The starting design is an antibody Fv, a pair of heavy-chain and light-chain variable domains, set against an EfeO-type cupredoxin-like domain-containing protein from an Actinomycetes bacterium.

Target sequence: MNQPALTRSPGRASALRRSRLGLGVLAVLLSATFAACGESPDTPSAQYPTTSSTQPAPIAATVLITDGQFDPRSIEIAVGGSVTWKNEDVNPHLIVSATPNVIQSPLIGKAGTYTRTFSSPGEYPYYCTLRNTLKGTVTVR

Starting design: VH: QVQLVQSGAEVKKPGASVKVSCKASGYNFNYHLMHWVRQAPGQGLEWMGRILPVGNIIKYAPRLQDRVTMTRDTSTSTVYMELSSLRSEDTAVYYCASDLPYIIYWGQGTTVTVSS VL: DVVMTQSPLSLPVTLGQPASISCKSSQSLDDDFDPDGLNWFQQRPGQSPRRLIYQISERSPGVPDRFSGSGSGTDFTLKISRVEAEDVGVYYCLQEGDDRSLFGQGTRLEIK

Backbone model:
Amino acid sequence: MNQPALTRSPGRASALRRSRLGLGVLAVLLSATFAACGESPDTPSAQYPTTSSTQPAPIAATVLITDGQFDPRSIEIAVGGSVTWKNEDVNPHLIVSATPNVIQSPLIGKAGTYTRTFSSPGEYPYYCTLRNTLKGTVTVR
Amino acid sequence: QVQLVQSGAEVKKPGASVKVSCKASGYNFNYHLMHWVRQAPGQGLEWMGRILPVGNIIKYAPRLQDRVTMTRDTSTSTVYMELSSLRSEDTAVYYCASDLPYIIYWGQGTTVTVSS
Amino acid sequence: DVVMTQSPLSLPVTLGQPASISCKSSQSLDDDFDPDGLNWFQQRPGQSPRRLIYQISERSPGVPDRFSGSGSGTDFTLKISRVEAEDVGVYYCLQEGDDRSLFGQGTRLEIK
Repeated sequence: MNQPALTRSPGRASALRRSRLGLGVLAVLLSATFAACGESPDTPSAQYPTTSSTQPAPIAATVLITDGQFDPRSIEIAVGGSVTWKNEDVNPHLIVSATPNVIQSPLIGKAGTYTRTFSSPGEYPYYCTLRNTLKGTVTVR
Repeated sequence: QVQLVQSGAEVKKPGASVKVSCKASGYNFNYHLMHWVRQAPGQGLEWMGRILPVGNIIKYAPRLQDRVTMTRDTSTSTVYMELSSLRSEDTAVYYCASDLPYIIYWGQGTTVTVSS
Repeated sequence: DVVMTQSPLSLPVTLGQPASISCKSSQSLDDDFDPDGLNWFQQRPGQSPRRLIYQISERSPGVPDRFSGSGSGTDFTLKISRVEAEDVGVYYCLQEGDDRSLFGQGTRLEIK
């Protein structure tokens, strides 16, 4: 007999789930590492910035699961690079890719992480199965 | 393609229990939520609960939590909903629904009739 | 207790005319519910329901663009810009939450 002791999680603040429509903290974080960002360094006025297609993709990146969102929602990673999802929500998440068997996490509990290494170039859309309107994309180049 | 095939119609007396099955195919059963929704004759939809097969993570509607039990069998990709202590107002069509991105797939419905 | 209330409950519409259905929560959705988790379902006579709209305003695949959803906070609306004969049925809003989901009571759309 299943017992109804499992009630909703306390302490979940809906206000934290409001809103955030993606904010590319990723771009700022990746450039701060200064890992040879493409054809030229980020030299402000004297050096000409290049398009994103000429910059090397990072070998590691982090996606936060916070306020009911993936932050950043879209990321790029080098072939052979790794992406780590970190759950900052109180509720668990489970991440799968739209293309089967590319991304398939275990249950990621509060403060838990999941790391996946990507060996093939491509675009890998994914979502949380516990809230499948929550979507993101990994681009591997 | 995605299919949800439910068990057949049931006729029960008040006080009995009913267990409805929902066999899934065409997607990764373990990693997607399965919902149960019912609809009494001429009435609207009522959400009964959901289960994530991997990890056996279950939530029940508060109005039903004392009488509903959801289970799954991962080897057969089947979810079960059991409702106990049946009353005449439990007469309804019971649906399973698979919560996939962009589309929700529904079973064909299982009619449960509770009459003396 | 949070309740999702639809209005009107019965909606006779002339073919080709617009239709609008309201769904309102009785309380703030900030605590235990996904503020973006408002869905709209259609149930044609004798059929299982199907989802038309998710995330307040996103159309599911295959849903015609005459259907649109909008709203925020506690007030949400489904609009049909031009009602067609195939649109006859009952429309439900559903508010998703962390521990439960809540249907509205339904709006019956009929051609008059």

Residues are numbered sequentially along each chain, not by an antibody scheme. All structures and effects on binding here are computed estimates, untested by experiment.

The heavy-chain loops cover a largely nonpolar patch formed by the target's Leu94, Val96, Leu107, Tyr127 and Leu130, and hydrogen-bond to its Gln104, Tyr127, Thr129 and Asn132. Alongside, light-chain aspartates pair with target Arg17 and Arg131, and light-chain Gln55 meets Thr133. Each trial is compared with the reference, the best design up to that point.

## Trial 1

Light-chain Asp98, in CDR-L3, forms salt bridges with target Arg17 and Arg131 and a hydrogen bond to Asn91. Does Asp98Glu weaken the interaction?

Prediction: No, it is essentially unaffected, and the reference stands. The pose shifts and the longer glutamate simply rests against Asn91. Losing the salt bridges costs little, perhaps because exposed ion pairs compete with water.

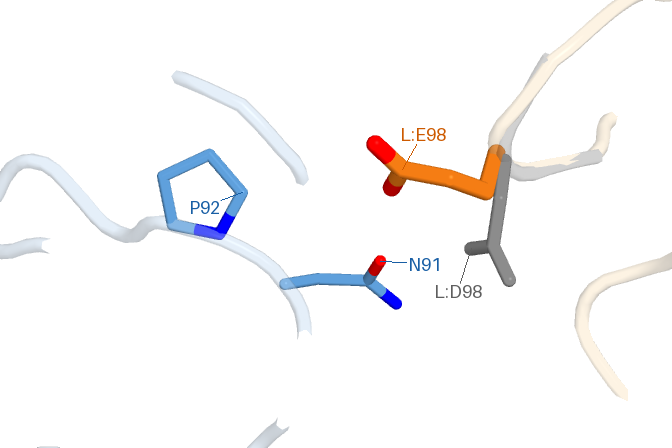
Light-chain Asp98Glu near target Asn91 and Pro92, with the old side chain gray, the new one orange and target residues blue. Dashes in these pictures mark polar contacts in a single prediction; a bond that most other predictions lack is treated as absent in the text.

## Trial 2

Heavy-chain Leu52, in CDR-H2, packs against target Leu130, and light-chain framework Tyr54 grazes Lys135. Heavy-chain Lys59 and light-chain Asp32 make no lasting contact. Is heavy-chain Leu52Trp + Lys59Asp with light-chain Asp32Trp + Tyr54Gln likely to harm binding?

Prediction: Yes, likely very harmful, so the set is dropped. The binder cannot be placed reliably. Tryptophan may be too bulky beside Leu130, but there are no dependable contacts to show this.

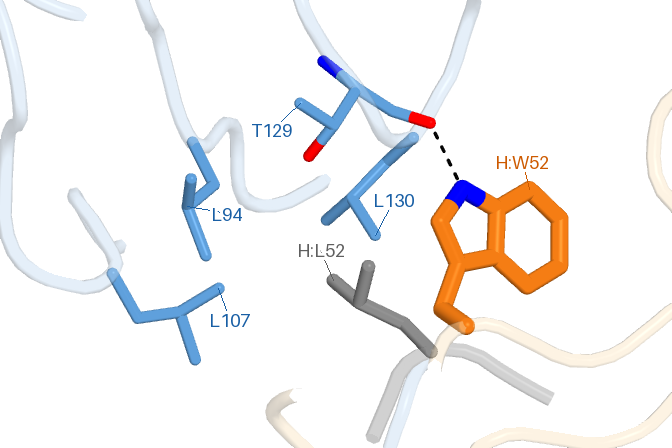
Heavy-chain Leu52Trp with target Leu94, Leu107, Thr129 and Leu130.

## Trial 3

Heavy-chain Leu52 lies on target Leu130, and heavy-chain Leu100 makes a backbone hydrogen bond with Asn132. Light-chain Asp30 and Asp31 brush the target between Ala13 and Arg17. Does heavy-chain Leu52Val + Leu100Tyr with light-chain Asp30Tyr + Asp31Glu impair binding?

Prediction: No, binding is left about intact, and the reference is unchanged. Val52 still meets Leu130, Tyr100 loses steady contact, and the light-chain pair stays peripheral. New packing by heavy-chain Leu33 on Thr129 and Ile57 on Leu130 may offset the loss.

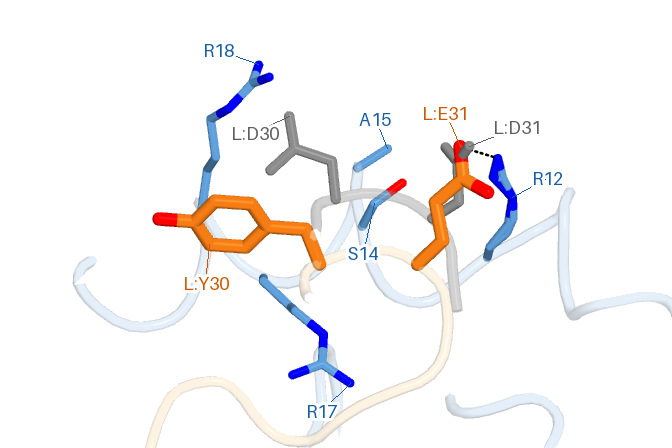
Light-chain Asp30Tyr + Asp31Glu with target Ser14, Ala15 and Arg17.

## Trial 4

Heavy-chain Tyr31, in CDR-H1, lies against target Leu94, Val96 and Gln104, hydrogen-bonds to Gln104 and makes a backbone hydrogen bond with Thr129. Would Tyr31Asn be an upgrade?

Prediction: Yes, a large upgrade, and it becomes the reference. Asn31 keeps only the Leu94 packing and the Thr129 bond. As the pose shifts, light-chain Asp36 reaches Thr133 and light-chain Gln55 bonds to the backbone of Asn132. Removing the bulky ring probably lets the binder settle closer to that target loop.

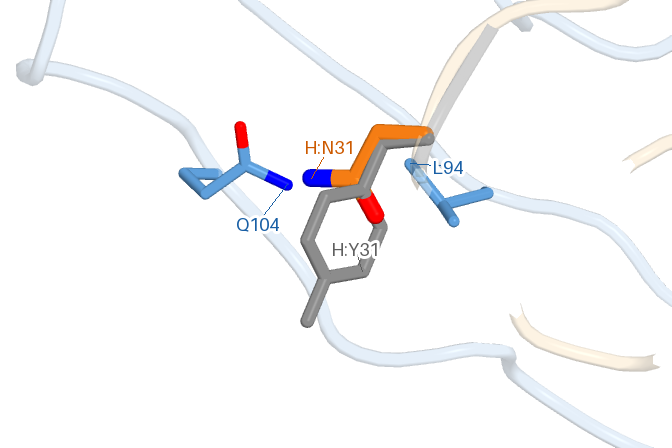
Heavy-chain Tyr31Asn with target Leu94 and Gln104.

## Trial 5

Heavy-chain Pro101, in CDR-H3, rests on target Tyr127. Should Pro101Met be a priority when choosing binders to make?

Prediction: Yes, binding rises, and this is the new reference. In a shifted pose, Met101 keeps Tyr127 and also reaches Asn132 and Lys135. Its long, flexible side chain plausibly covers surface that the compact proline ring cannot.

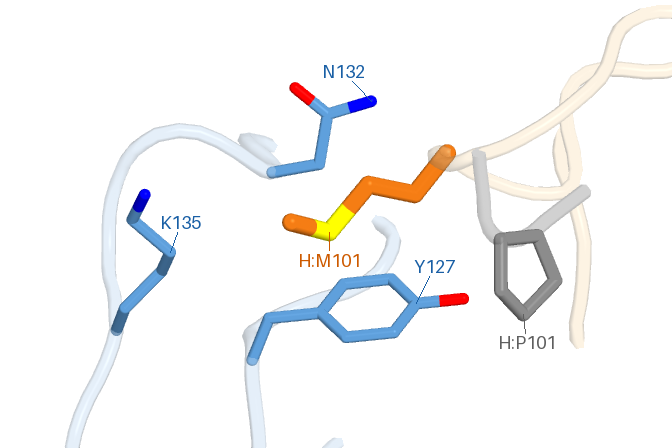
Heavy-chain Pro101Met with target Tyr127, Asn132 and Lys135.

## Trial 6

Heavy-chain Gly55, in CDR-H2, only grazes target Leu107. Does Gly55Lys weaken the interaction?

Prediction: Yes, it weakens it, and glycine stays. Lys55 packs on Leu107 and heavy-chain His32 engages Tyr127 and Thr129, but heavy-chain Met101 and light-chain Gln55 lose their hold on Asn132. Adding a side chain here seems to nudge the binder off more useful contacts.

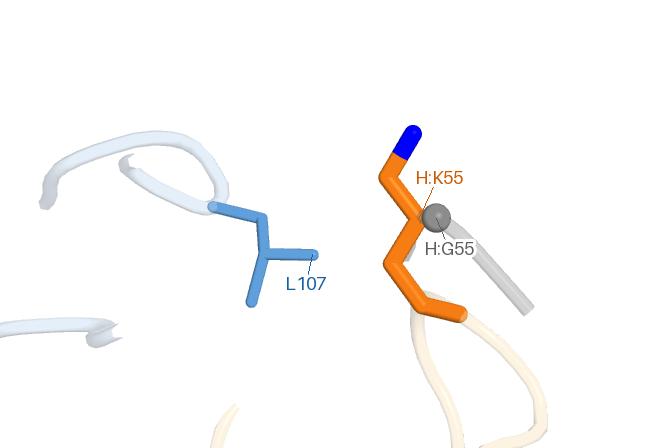
Heavy-chain Gly55Lys beside target Leu107.

## Trial 7

Heavy-chain Asn28 skims target Gln104, Asn31 holds Leu94 and Thr129, Leu52 meets Leu130, and Met101 spans Tyr127, Asn132 and Lys135. Is heavy-chain Asn28Arg + Asn31Ser + Leu52Tyr + Met101Leu likely to be harmful?

Prediction: Yes, likely very harmful, and none is kept. Arg28 stays marginal, Ser31 loses contact, Tyr52 spreads onto Leu94 and Leu107, and Leu101 moves to Val96 and Gln104. Despite some new contacts, heavy-chain Leu33, Ile57 and Asp99 lose Leu130, Leu107 and Asn132 respectively. This disruption of the center probably explains the fall, though no single change can be blamed.

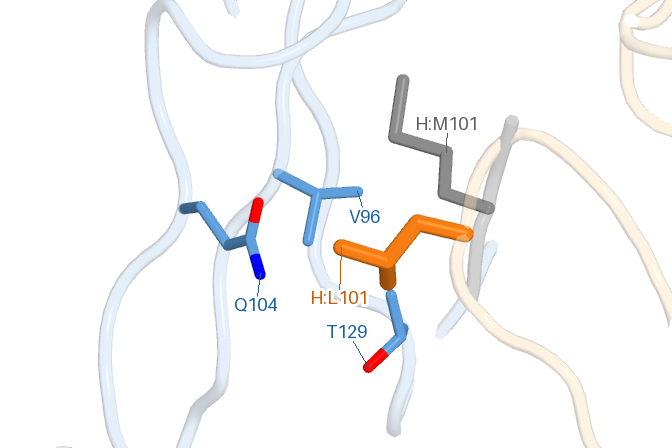
Heavy-chain Met101Leu with target Val96, Gln104 and Thr129.

## Trial 8

Heavy-chain Gly55 and Leu100 lightly touch target Leu107 and Tyr127, as light-chain Asp31 and Glu96 do Ser14 and Asn132. Does heavy-chain Gly55Ile + Leu100Phe with light-chain Asp31Thr + Glu96Leu impair binding?

Prediction: Yes, severely, so the reference stands. Ile55 lands on Leu130 and Phe100 on target Pro100, while the light-chain pair contributes little contact. Heavy-chain Asn31 loses its Thr129 bond, and Leu33 and Ile57 leave their leucine partners. Added heavy-chain bulk may push the loops out of register.

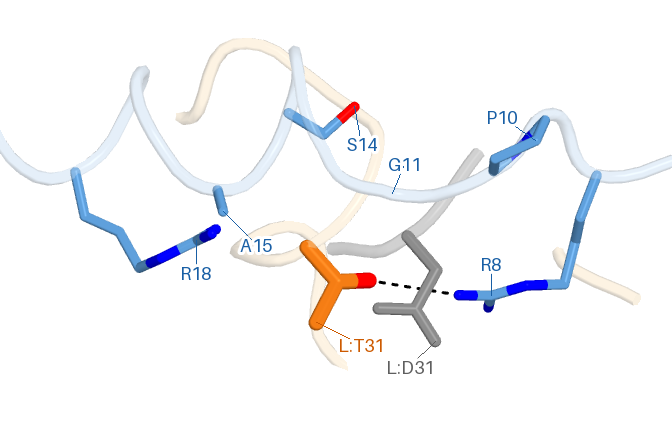
Light-chain Asp31Thr with target Ser14, Ala15 and Arg18.

## Trial 9

Heavy-chain Asn31 holds target Leu94 and Thr129. In CDR-L1, light-chain Asp31 and Gly37 brush Ser14 and Thr133, and Pro35 has no steady partner. Would heavy-chain Asn31Leu with light-chain Asp31Phe + Pro35Gln + Gly37His be an upgrade?

Prediction: No, a large downgrade, and it is discarded. The binder adopts a different pose. Leu31 adds Gln104, Phe31 meets Ala15, His37 bonds to Thr133 and Gln35 stays free. These gains do not explain the drop, though replacing both a proline and a glycine may reshape CDR-L1.

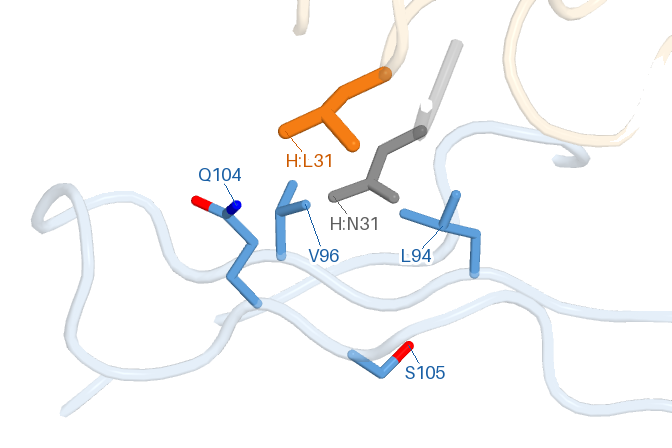
Heavy-chain Asn31Leu with target Leu94, Val96 and Gln104.

## Trial 10

Light-chain Asp99, in CDR-L3, has no consistent target contact. Should Asp99Ser be prioritized?

Prediction: There is no particular reason to, as binding is about unchanged, and aspartate stays. Serine finds no partner either, so the charge appears dispensable in this design.

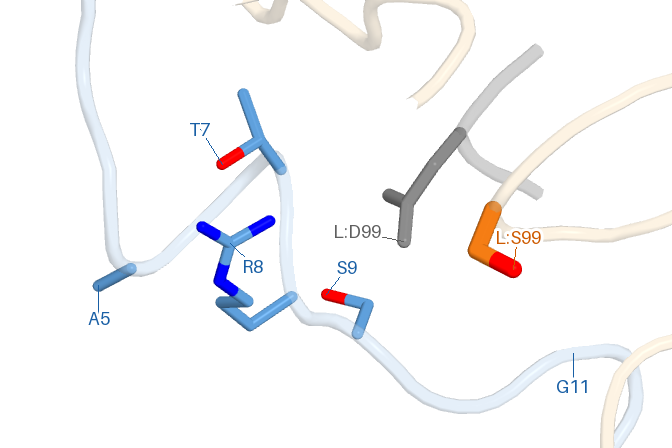
Light-chain Asp99Ser near target Thr7, Arg8 and Ser9.

## Trial 11

Light-chain Asp34 forms a salt bridge with target Arg131 and a hydrogen bond to Thr133, while light-chain Gln55 bonds to Asn132 and Lys135. Heavy-chain Asn28 skims Gln104, and Val54 skims Leu94 and Leu107. Does heavy-chain Asn28Thr + Val54Ile with light-chain Asp34Phe + Gln55Ser weaken the interaction?

Prediction: Yes, it weakens it, and the set is dropped. In a different pose, the heavy-chain pair remains marginal. Phe34 lies against Arg131 but cannot pair with its charge, and the short Ser55 merely grazes Thr133. The lost polar bonds are the likeliest cause.

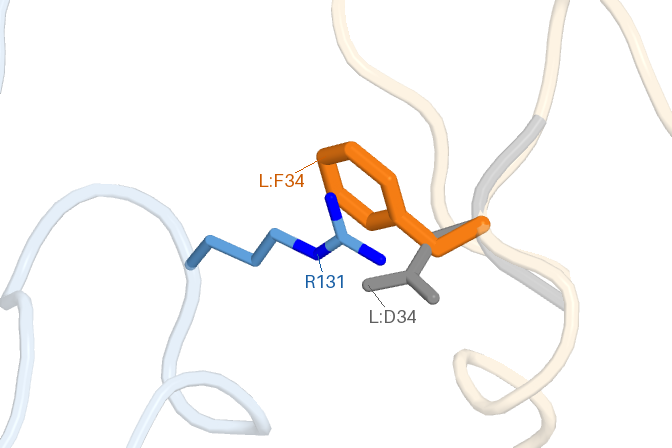
Light-chain Asp34Phe beside target Arg131.

## Trial 12

Light-chain Pro35 makes no lasting contact with the target. Is Pro35Asp likely to be harmful?

Prediction: No, likely neutral, and the reference is unchanged. Asp35 is also unengaged. The pose shifts and light-chain Asp34 loses its Thr133 hydrogen bond, suggesting that this bond alone is not essential.

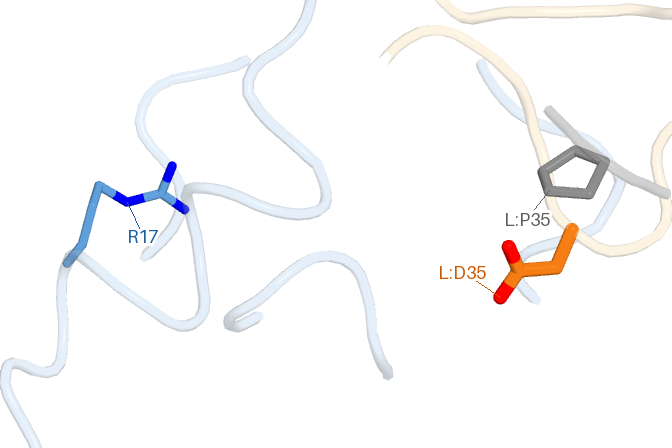
Light-chain Pro35Asp near target Arg17.

## Trial 13

Light-chain Asp31 just brushes target Ser14. Does Asp31Asn impair binding?

Prediction: No, binding is left intact, and the reference stands. The pose shifts and Asn31 has no steady partner. Neither the charge nor this glancing contact seems to contribute much.

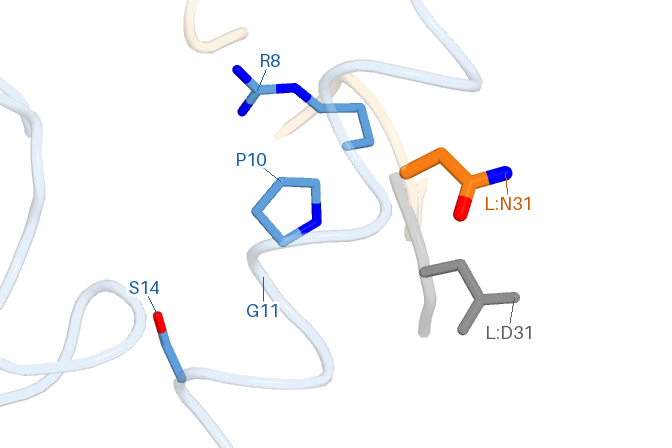
Light-chain Asp31Asn near target Arg8, Pro10, Gly11 and Ser14.

## Trial 14

Light-chain Asp31, Gly37 and Asp98 graze target Ser14, Thr133 and Arg131 respectively, while Asp32 is free. Would light-chain Asp31Asn + Asp32Asn + Gly37Leu + Asp98Glu be an upgrade?

Prediction: No, a large downgrade, and none is kept. The asparagines are unengaged, Leu37 packs on Thr133, and Glu98 bonds to Asn91 and Arg131. However, light-chain Asp34 loses its Arg131 salt bridge, and both it and Asp36 lose their packing on Thr133. Asp31Asn and Asp98Glu are each neutral alone, the latter in the starting design, so crowding by Leu37 is a plausible but unproven cause.

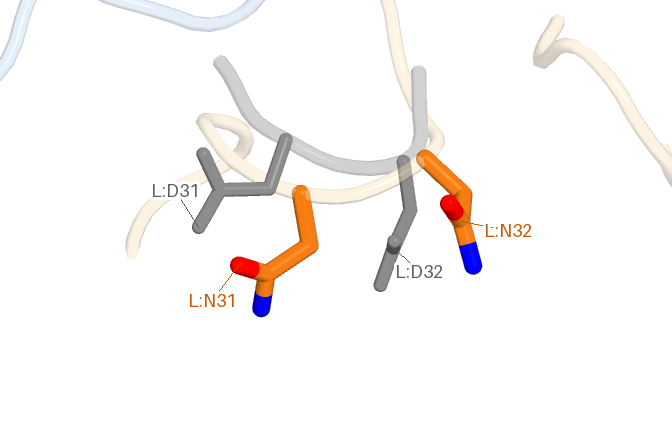
Light-chain Asp31Asn + Asp32Asn, with no target residue close enough to draw.

## Trial 15

Heavy-chain His32 now only skims target Val96, Tyr127 and Thr129, and Val54 skims Leu94 and Leu107. Ile103 and Ile104, in CDR-H3, have no steady contact. Should heavy-chain His32Tyr + Val54Ala + Ile103Asn + Ile104Phe be prioritized?

Prediction: Yes, binding rises, and all four enter the reference. In a shifted pose, Tyr32 packs on Val96 and Thr129, Ala54 stays marginal, and Asn103 and Phe104 stay off the target. The larger ring may fill this patch better, but the others could act through loop shape, so the credit belongs to the set.

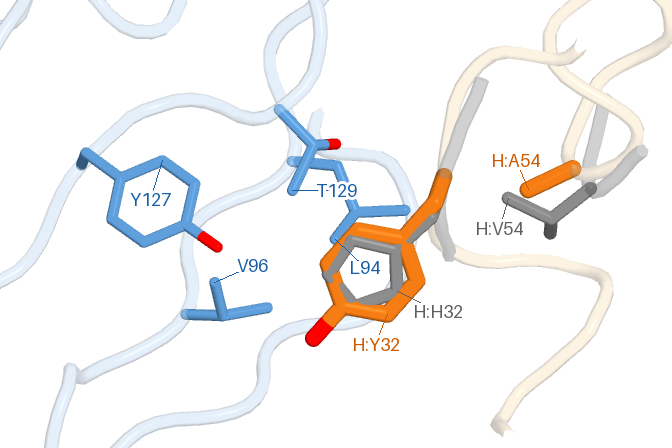
Heavy-chain His32Tyr + Val54Ala with target Leu94, Val96, Tyr127 and Thr129.

## Trial 16

Light-chain Asp36 rests against target Thr133. Does Asp36Lys weaken the interaction?

Prediction: No, it is essentially unaffected, and aspartate stays. The pose shifts, but Lys36 packs on Thr133 too. This contact with an uncharged residue apparently tolerates either charge.

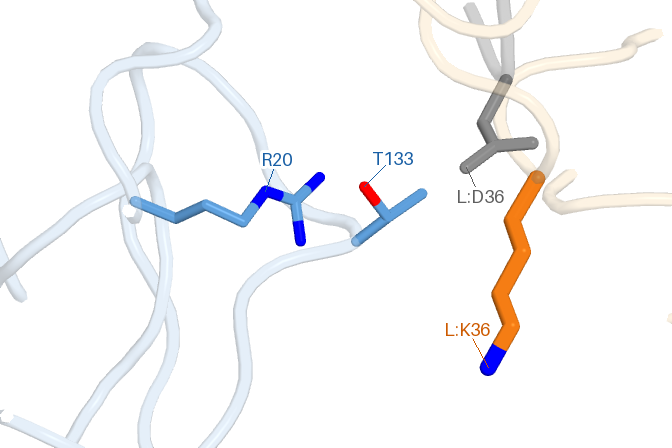
Light-chain Asp36Lys with target Arg20 and Thr133.

## Trial 17

Heavy-chain Ala54 and Gly55 graze target Leu107, with Ala54 also near Leu94, and Met101 packs on Tyr127 and Asn132. Light-chain Pro35 brushes Arg131. Is heavy-chain Ala54Phe + Gly55Asn + Met101Asn with light-chain Pro35Trp likely to be harmful?

Prediction: Yes, likely very harmful, so the reference stands. In a different pose, Phe54 meets Pro92 and Leu107, Asn55 meets Pro92, Asn101 moves to Val96, and Trp35 lies on Lys135. A bulkier CDR-H2 and the loss of methionine could both contribute.

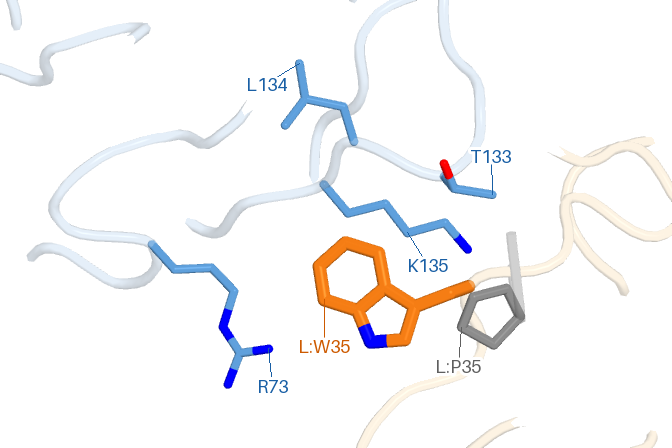
Light-chain Pro35Trp with target Arg73, Thr133, Leu134 and Lys135.

## What this target wants

The best design comes from trial 15 and carries heavy-chain Tyr31Asn + His32Tyr + Val54Ala + Pro101Met + Ile103Asn + Ile104Phe. It is predicted to bind far better than the start, with a confidently modeled interface.

Final design: VH: QVQLVQSGAEVKKPGASVKVSCKASGYNFNNYLMHWVRQAPGQGLEWMGRILPAGNIIKYAPRLQDRVTMTRDTSTSTVYMELSSLRSEDTAVYYCASDLMYNFYWGQGTTVTVSS VL: DVVMTQSPLSLPVTLGQPASISCKSSQSLDDDFDPDGLNWFQQRPGQSPRRLIYQISERSPGVPDRFSGSGSGTDFTLKISRVEAEDVGVYYCLQEGDDRSLFGQGTRLEIK

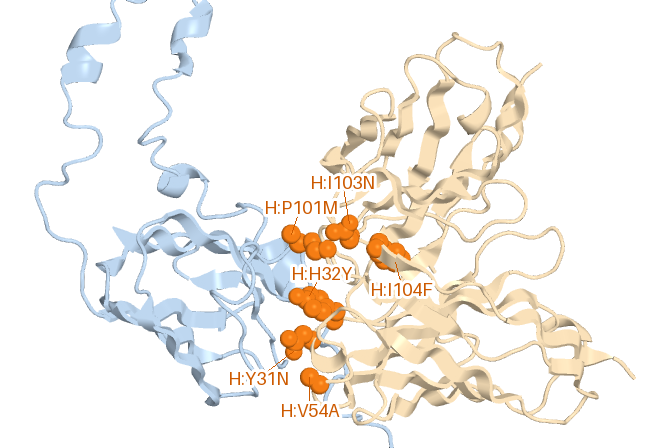
The final complex, with the target pale blue, the binder pale orange and side chains that differ from the start as orange spheres.

The predictions favor close nonpolar packing by the heavy chain: Leu33 and Leu52 on target Leu130, Ile57 on Pro92 and Leu107, and a long, flexible Met101 on Tyr127 and Asn132. At heavy-chain position 31 they favor a compact asparagine beside Leu94 and Thr129. Tyr32, packing on Val96 and Thr129, is supported only as part of its set.

Along the target's Arg131 to Lys135 stretch, they favor polar partners: light-chain Asp34 for Arg131, light-chain Gln55 for Asn132 and Lys135, and heavy-chain Asp99 for Asn132. Light-chain positions 31, 35, 36, 98 and 99 each tolerate the single change tried, without gain.

The predictions argue against replacing heavy-chain Gly55. Less firmly, since the evidence comes from combined changes, they disfavor large rings at heavy-chain positions 52 and 54 and bulk at light-chain Gly37. Above all, they disfavor new contacts that come at the expense of the hold on the target's Thr129 to Thr133 loop.